The starting design was a 66-residue helical minibinder aimed at an HNH endonuclease signature motif containing protein from Bacillus cereus.

Target: MNFTQSISDYTKEGRQKTYKNLEQTITHNLMKIIRGTNNQNTEYVDNKVSRYSMQKGKCSVLGIFLTAEDLHCHHIKPKALCGTDEFKNLTIVHKGIHVLIHAKQKETIEKYLKYFNLTKTQLEKLNEFRRASNLFEIVT

Starting binder: QSLIERIKRIRKELKELLENAKTYEEKKEIVKEYIKNNPKSKYIMYALLPPELMDDVMKELGIKEQ

This is the structural model for those sequences.
Amino acid sequence: MNFTQSISDYTKEGRQKTYKNLEQTITHNLMKIIRGTNNQNTEYVDNKVSRYSMQKGKCSVLGIFLTAEDLHCHHIKPKALCGTDEFKNLTIVHKGIHVLIHAKQKETIEKYLKYFNLTKTQLEKLNEFRRASNLFEIVT
Amino acid sequence: QSLIERIKRIRKELKELLENAKTYEEKKEIVKEYIKNNPKSKYIMYALLPPELMDDVMKELGIKEQ
């Protein structure tokens, strides 16, 4: 499934997977994350799993529950700026939010803002991540 | 020891320790002691225990979230 199809199926329809038991659903997705992580360093994988757990399976910007397929583990300080794989430098976000964190082109920014319709508090959090990546704030 | 085996072991140990705890305060004290003895497990335990219990325990231990 390509990125455009994946984001469209999930966010455009407003579809949120209903979960029956938070602890079981988080554990299920943790196992998927671990199984999908090949040849990555142990510190990163441990901290990614720990971050997802501490965030209660939720996107740190949107506050919605994320499956293993919907998430991205974002380096708050990018590795290009000497960011590390330490727990405090990682956060779990929706993969479309990850696009917004790094977006530079107006067309991309407008497309994703229209789709997510962020609250003021959510936009403030997004801009915290953008500033940490040395990017301009998104103003709406 | 794989990360999956570690998670399963932690789950089993916590289940056994909490099995006969009758009050919320008893559960908090048990979990605090577990974290003191297993400090590398503290963040993973959020997947295994009620998040409100974990937040209370972490606050009482003085462990700051990032």

All structures and outcomes here were computed rather than measured, with each effect judged by a structure prediction model's score for the interface.

The binder's first helix laid L3 against target I34 and V49, and I4 against target M31 and I34, while R6 formed a salt bridge with target D46. From helix 3, Y43, I44 and Y46 covered target V49, S50, S53, M54 and F87. In helix 4, P51 rested on target K56 and D55 paired with its charge. The tail residues E65 and Q66 reached target R51, M54 and K88.

## Round 1: I4→G + Q66→W

Binder I4, which touched target M31 and I34, lost its side chain. At the other end, tryptophan replaced Q66, which lay against target K88 and hydrogen-bonded through the backbone to target R51. The pair was predicted to impair binding. The model could not place the variant with confidence, and either edit might have been responsible.

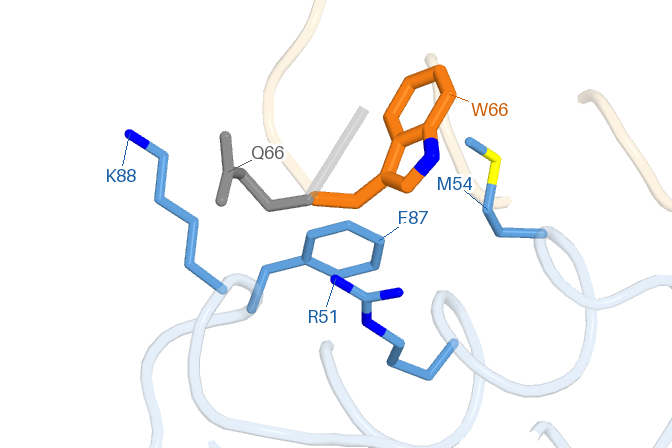
Q66→W near target R51, M54, F87 and K88, with the old side chain in gray, the new one in orange and target residues in blue. The close-ups each come from a single predicted structure, whose polar contacts are dashed; the text counts only contacts that most of the models share.

## Round 2: I4→G

The glycine edit was made alone, again removing the isoleucine that met target M31 and I34. Predicted affinity decreased, and no reliable pose emerged. The starting arrangement probably depended on this hydrophobic contact, although glycine's flexibility could also have loosened the beginning of helix 1.

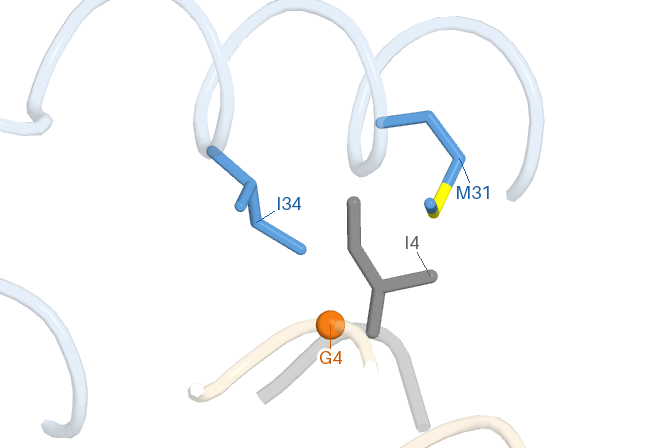
I4→G beside target M31 and I34.

## Round 3: Q66→W

The tail edit was also made alone, replacing the glutamine next to target R51 and K88. It was predicted to be harmless but brought no clear gain, so the starting design stayed. W66 leaned on target R51, without the backbone hydrogen bond or the K88 contact. The new packing may have roughly paid for what was lost.

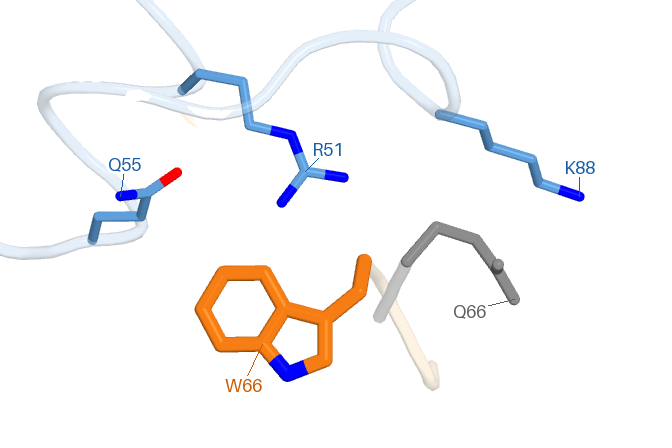
Q66→W with target R51, Q55 and K88.

## Round 4: L3→I + A47→L

Binder L3 sat against target I34 and V49, while A47 in helix 3 only grazed target E23, I26, T27, L30 and S53. With isoleucine and leucine in their places, the design was less likely to bind, by the model. Its position on the target was uncertain. Isoleucine branches closer to the backbone than leucine, and leucine needs more room than alanine, so either could have spoiled the fit.

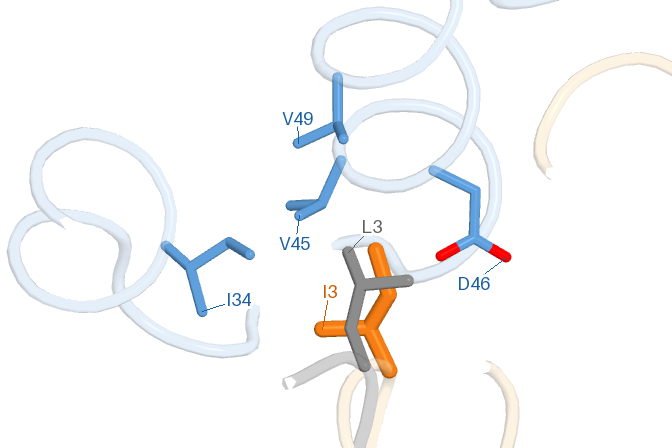
L3→I among target I34, V45, D46 and V49.

## Round 5: Y43→H + I44→H

Histidines replaced two neighbors in helix 3: Y43, which contacted target S50, M54 and F87, and I44, which contacted target V49. The result was inferior by the score and lacked a dependable pose. Histidine is more polar than either residue and plausibly made a poor cover for this largely hydrophobic surface.

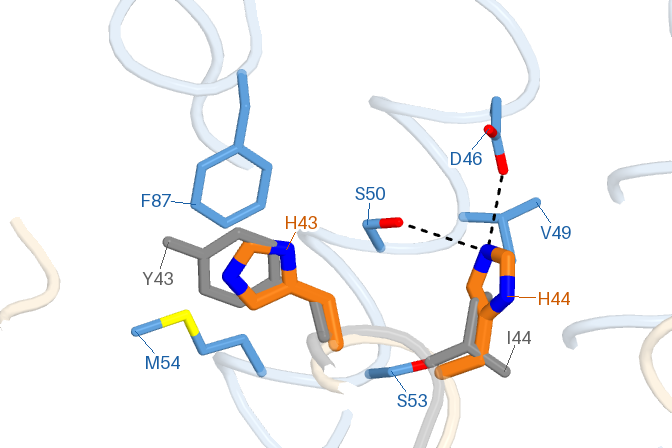
Y43→H + I44→H facing target D46, V49, S50, S53, M54 and F87.

## Round 6: E65→L + Q66→W

Leucine replaced binder E65, which lay on target M54, and tryptophan again replaced Q66 beside target R51 and K88. Predicted affinity increased greatly, making this the best design so far.

L65 packed against target M54 and F87 and made a backbone hydrogen bond to R51, while W66 spread over target R51, M54 and T91. The binder also shifted. Its I44 gained a backbone hydrogen bond to target S50, I4 left target M31, and Y43 stopped packing against target S50 and M54.

Since Q66→W alone had changed little, E65→L was needed for the gain, either by itself or in cooperation with the tryptophan. Leucine likely suited the nonpolar methionine and phenylalanine better than a charged glutamate, which is costly to take out of water.

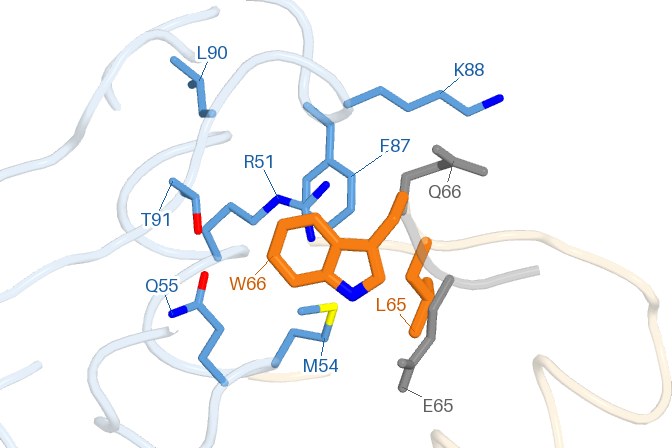
E65→L + Q66→W with target R51, M54, F87, K88 and T91.

## Round 7: I4→M + L65→M

In the design carrying the new tail, methionine replaced both I4, now touching only target I34, and L65, on target M54 and F87. This was predicted to be very harmful, and the model found no convincing placement. Methionine is hydrophobic too, but longer and more flexible, which suggested that shape mattered at one or both sites.

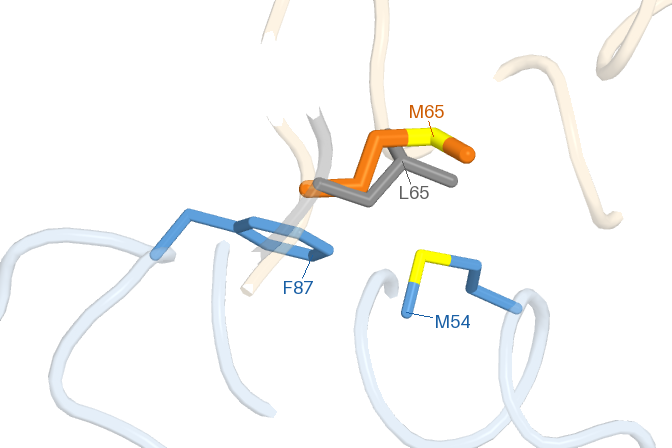
L65→M next to target M54 and F87.

## Round 8: S2→Q + R6→H

Binder S2 had no lasting contact with the target, whereas R6 held the salt bridge to target D46. Changing them to glutamine and histidine sharply decreased predicted affinity. No trustworthy pose remained to inspect, but loss of the charge pair was the likelier cause, since histidine is short and mostly uncharged at neutral pH.

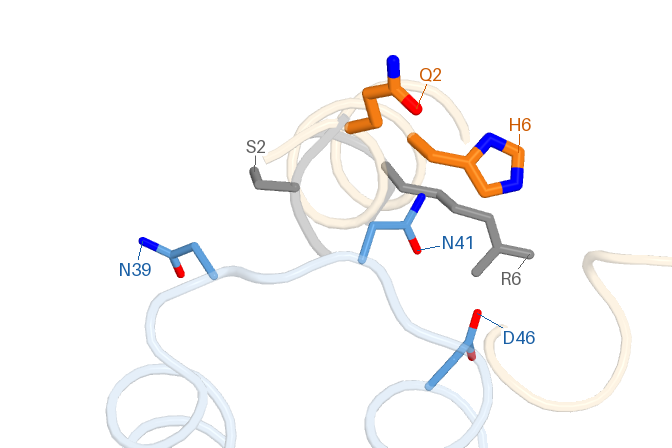
S2→Q + R6→H laid onto the earlier design's pose, near target N39, N41 and D46.

## Round 9: V31→I

V31, in the binder's second helix, made no consistent target contact. Enlarging it to isoleucine left predicted affinity about the same, and the edit was not kept. I31 did not engage the target either, as might be expected of a conservative change outside the interface.

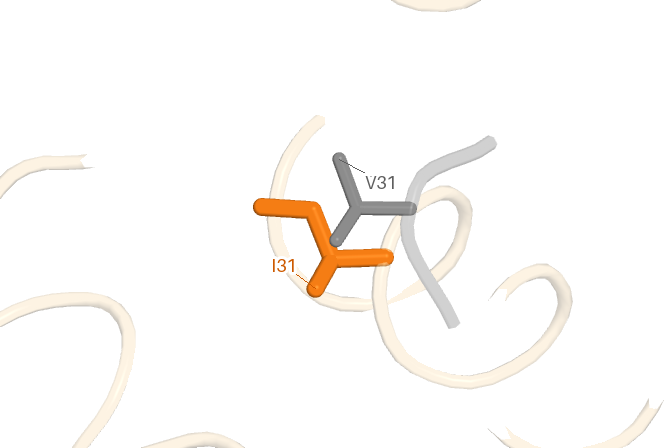
V31→I, with no target residue close enough to be drawn.

## Round 10: R6→H

This time the arginine paired with target D46 became histidine while binder S2 was left alone. The single edit was predicted to impair binding severely, and the model could not settle on a pose. R6→H was thus enough to produce a loss like that of round 8, probably because the target's aspartate called for a long, positively charged partner.

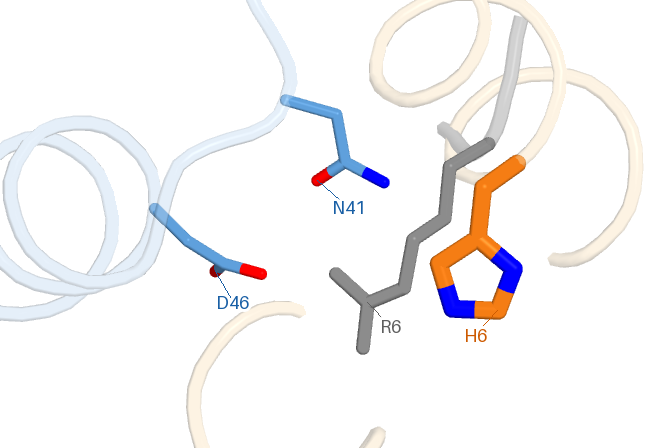
R6→H overlaid on the earlier design's pose, beside target N41 and D46.

## Round 11: R6→M + Y46→F

Methionine replaced R6, the partner of target D46, and binder Y46, which rested on target M54, lost its hydroxyl. By the model, this variant was far less likely to bind. It could not be docked reliably. Methionine keeps much of arginine's reach but none of its charge, so the loss fitted the salt bridge explanation, though the share due to Y46→F remained unknown.

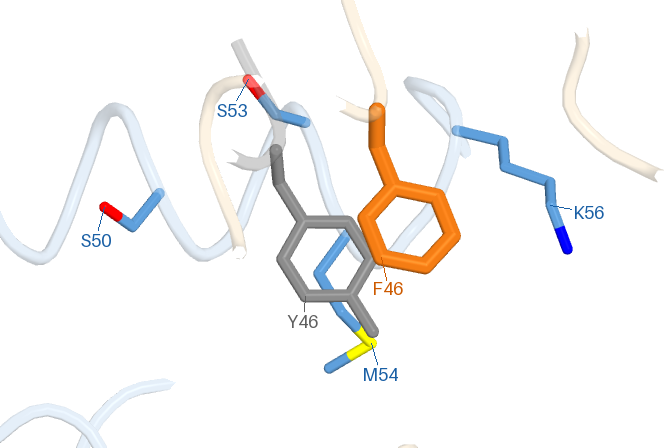
Y46→F with target S50, S53, M54 and K56.

## Round 12: R11→K + V31→I

Lysine replaced R11 in helix 1, and V31→I returned in helix 2. Neither original residue had a stable contact with the target. Together the edits were predicted to be helpful, and both entered the best design so far. The new residues also stayed clear of the interface, so the contacts did not explain the gain. Because V31→I alone had been neutral, R11→K or the combination appeared responsible.

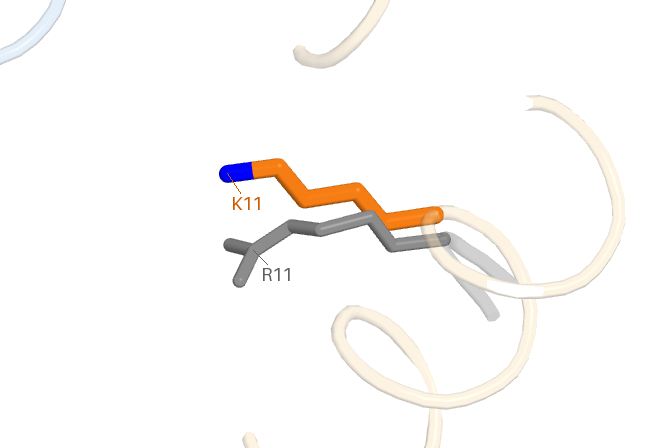
R11→K, with no target residue near enough to show.

## Round 13: I4→G

Glycine was tried again at binder position 4, where isoleucine now touched target I34 but no longer M31. The edit was predicted to improve binding and was carried forward.

G4 made a backbone hydrogen bond to target N39, and its neighbors joined in. Binder S2 hydrogen-bonded to the same asparagine, L3 bonded to it backbone to backbone, and Q1 formed a backbone hydrogen bond with target N41. The small, flexible glycine probably let the N-terminus settle along this target loop.

The same edit had been predicted to be harmful in round 2. The shift in round 6 may have made the isoleucine more dispensable, a reason to retest edits after a pose changes.

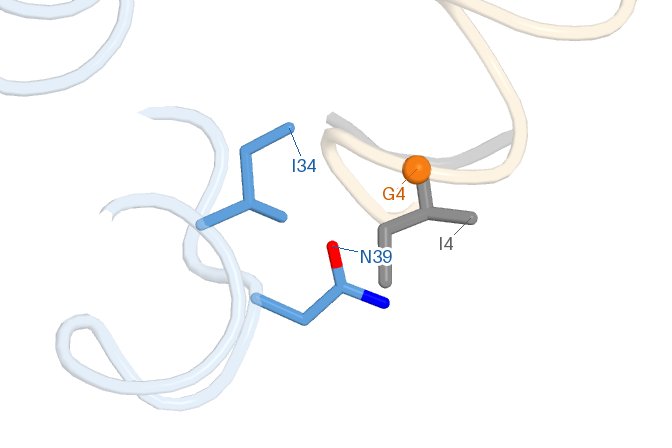
I4→G near target I34 and N39.

## Round 14: R6→M + L65→M

Methionines replaced R6, which now hydrogen-bonded to target N41 as well as pairing with D46, and L65, which contacted target R51, M54 and F87. The variant was far inferior by the score, with no well-defined pose. Each edit had already appeared in a losing pair, but neither was tested alone. Lost charge at position 6, a poorer fit at 65, or both could have contributed.

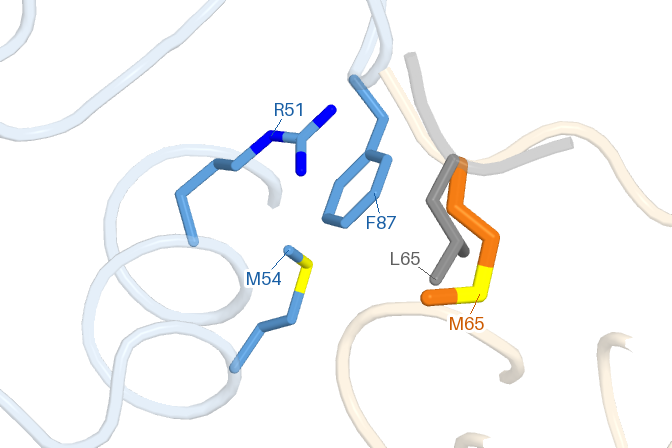
L65→M placed on the earlier design's pose, with target R51, M54 and F87.

## Round 15: E52→D

E52, in the binder's fourth helix, formed a salt bridge with target K56. Shortening it to aspartate was predicted to be harmless, with no real advantage, so glutamate stayed. D52 kept the bridge, presumably because the flexible lysine could reach either acid.

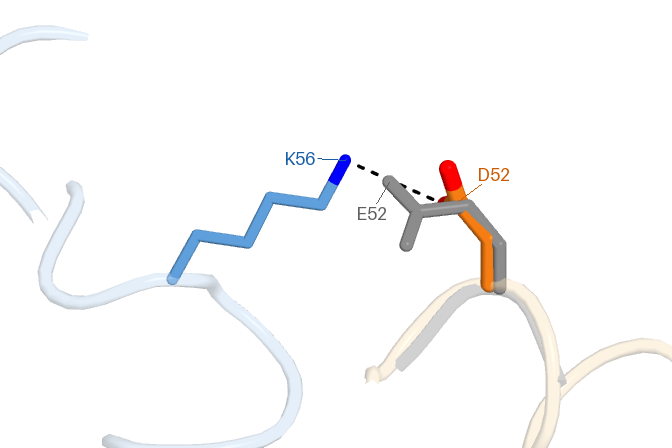
E52→D beside target K56.

## Round 16: L3→E + Y43→W

Glutamate replaced L3, which lay against target I34 and N41 and shared a backbone hydrogen bond with N39. Tryptophan replaced Y43, which touched target F87 and made a backbone hydrogen bond to S50. A large decrease in predicted affinity followed, and the binder's placement became doubtful. A charge beside the target's isoleucine or an oversized ring in helix 3 could each have been the cause.

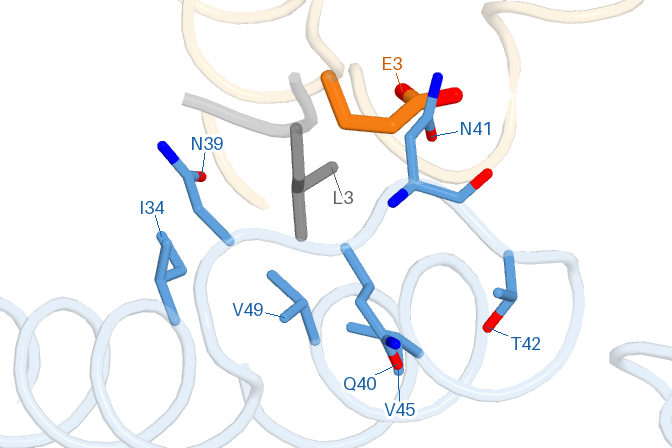
L3→E superimposed on the earlier design's pose, among target I34, N39, N41, V45 and V49.

## Round 17: A47→M + L65→E

Binder A47, which only brushed target V49 and S53, became methionine, and L65, on target M54 and F87, reverted to glutamate. The combination was predicted to be strongly harmful and gave no credible pose. Returning a charge to that nonpolar patch likely undid the gain of round 6, although methionine may also have crowded position 47.

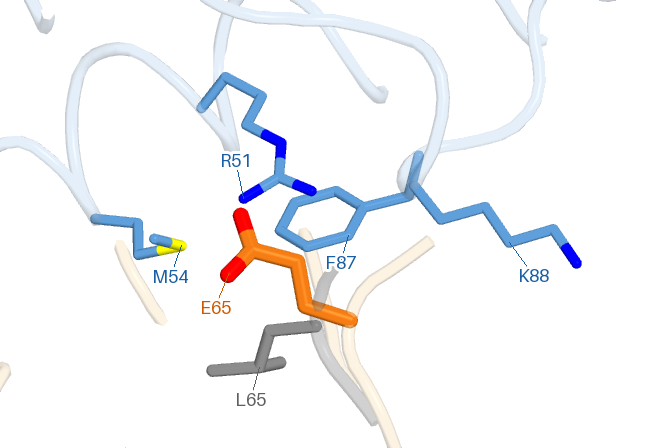
L65→E laid onto the earlier design's pose, near target R51, M54, F87 and K88.

## What the predictions favored

The best design overall came from round 13 and carried I4→G + R11→K + V31→I + E65→L + Q66→W. It was far superior to the start by the score, and its interface was predicted with confidence.

Final binder: QSLGERIKRIKKELKELLENAKTYEEKKEIIKEYIKNNPKSKYIMYALLPPELMDDVMKELGIKLW

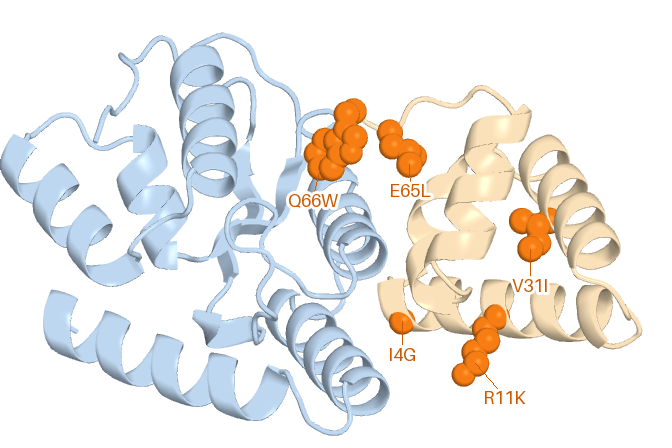
The whole final complex, with the target in pale blue, the binder in pale orange and side chains that differ from the start as orange spheres.

The predictions favored a hydrophobic binder tail, with leucine at 65 on target M54 and F87, and tryptophan at 66 across target R51, M54, I76 and T91. They also favored arginine at binder position 6, facing target D46 and N41, as every variant without it scored far worse. With the new tail in place, glycine was preferred at 4, where the N-terminus could hydrogen-bond to target N39 and N41 while L3 covered target I34.

Between these ends, the binder's Y43, I44 and Y46 supplied aromatic and aliphatic packing against target F87, V49 and M54. Target K56 met binder P51 and accepted either acid at 52. Binder K11 and I31 helped as a pair, for reasons the contacts did not reveal.

The clearest thing to avoid was replacing the arginine at 6. Glutamate or methionine at 65, isoleucine or glutamate at 3, histidines at 43 and 44, tryptophan at 43 and larger residues at 47 were also disfavored, though less certainly, because each was tested only alongside another edit.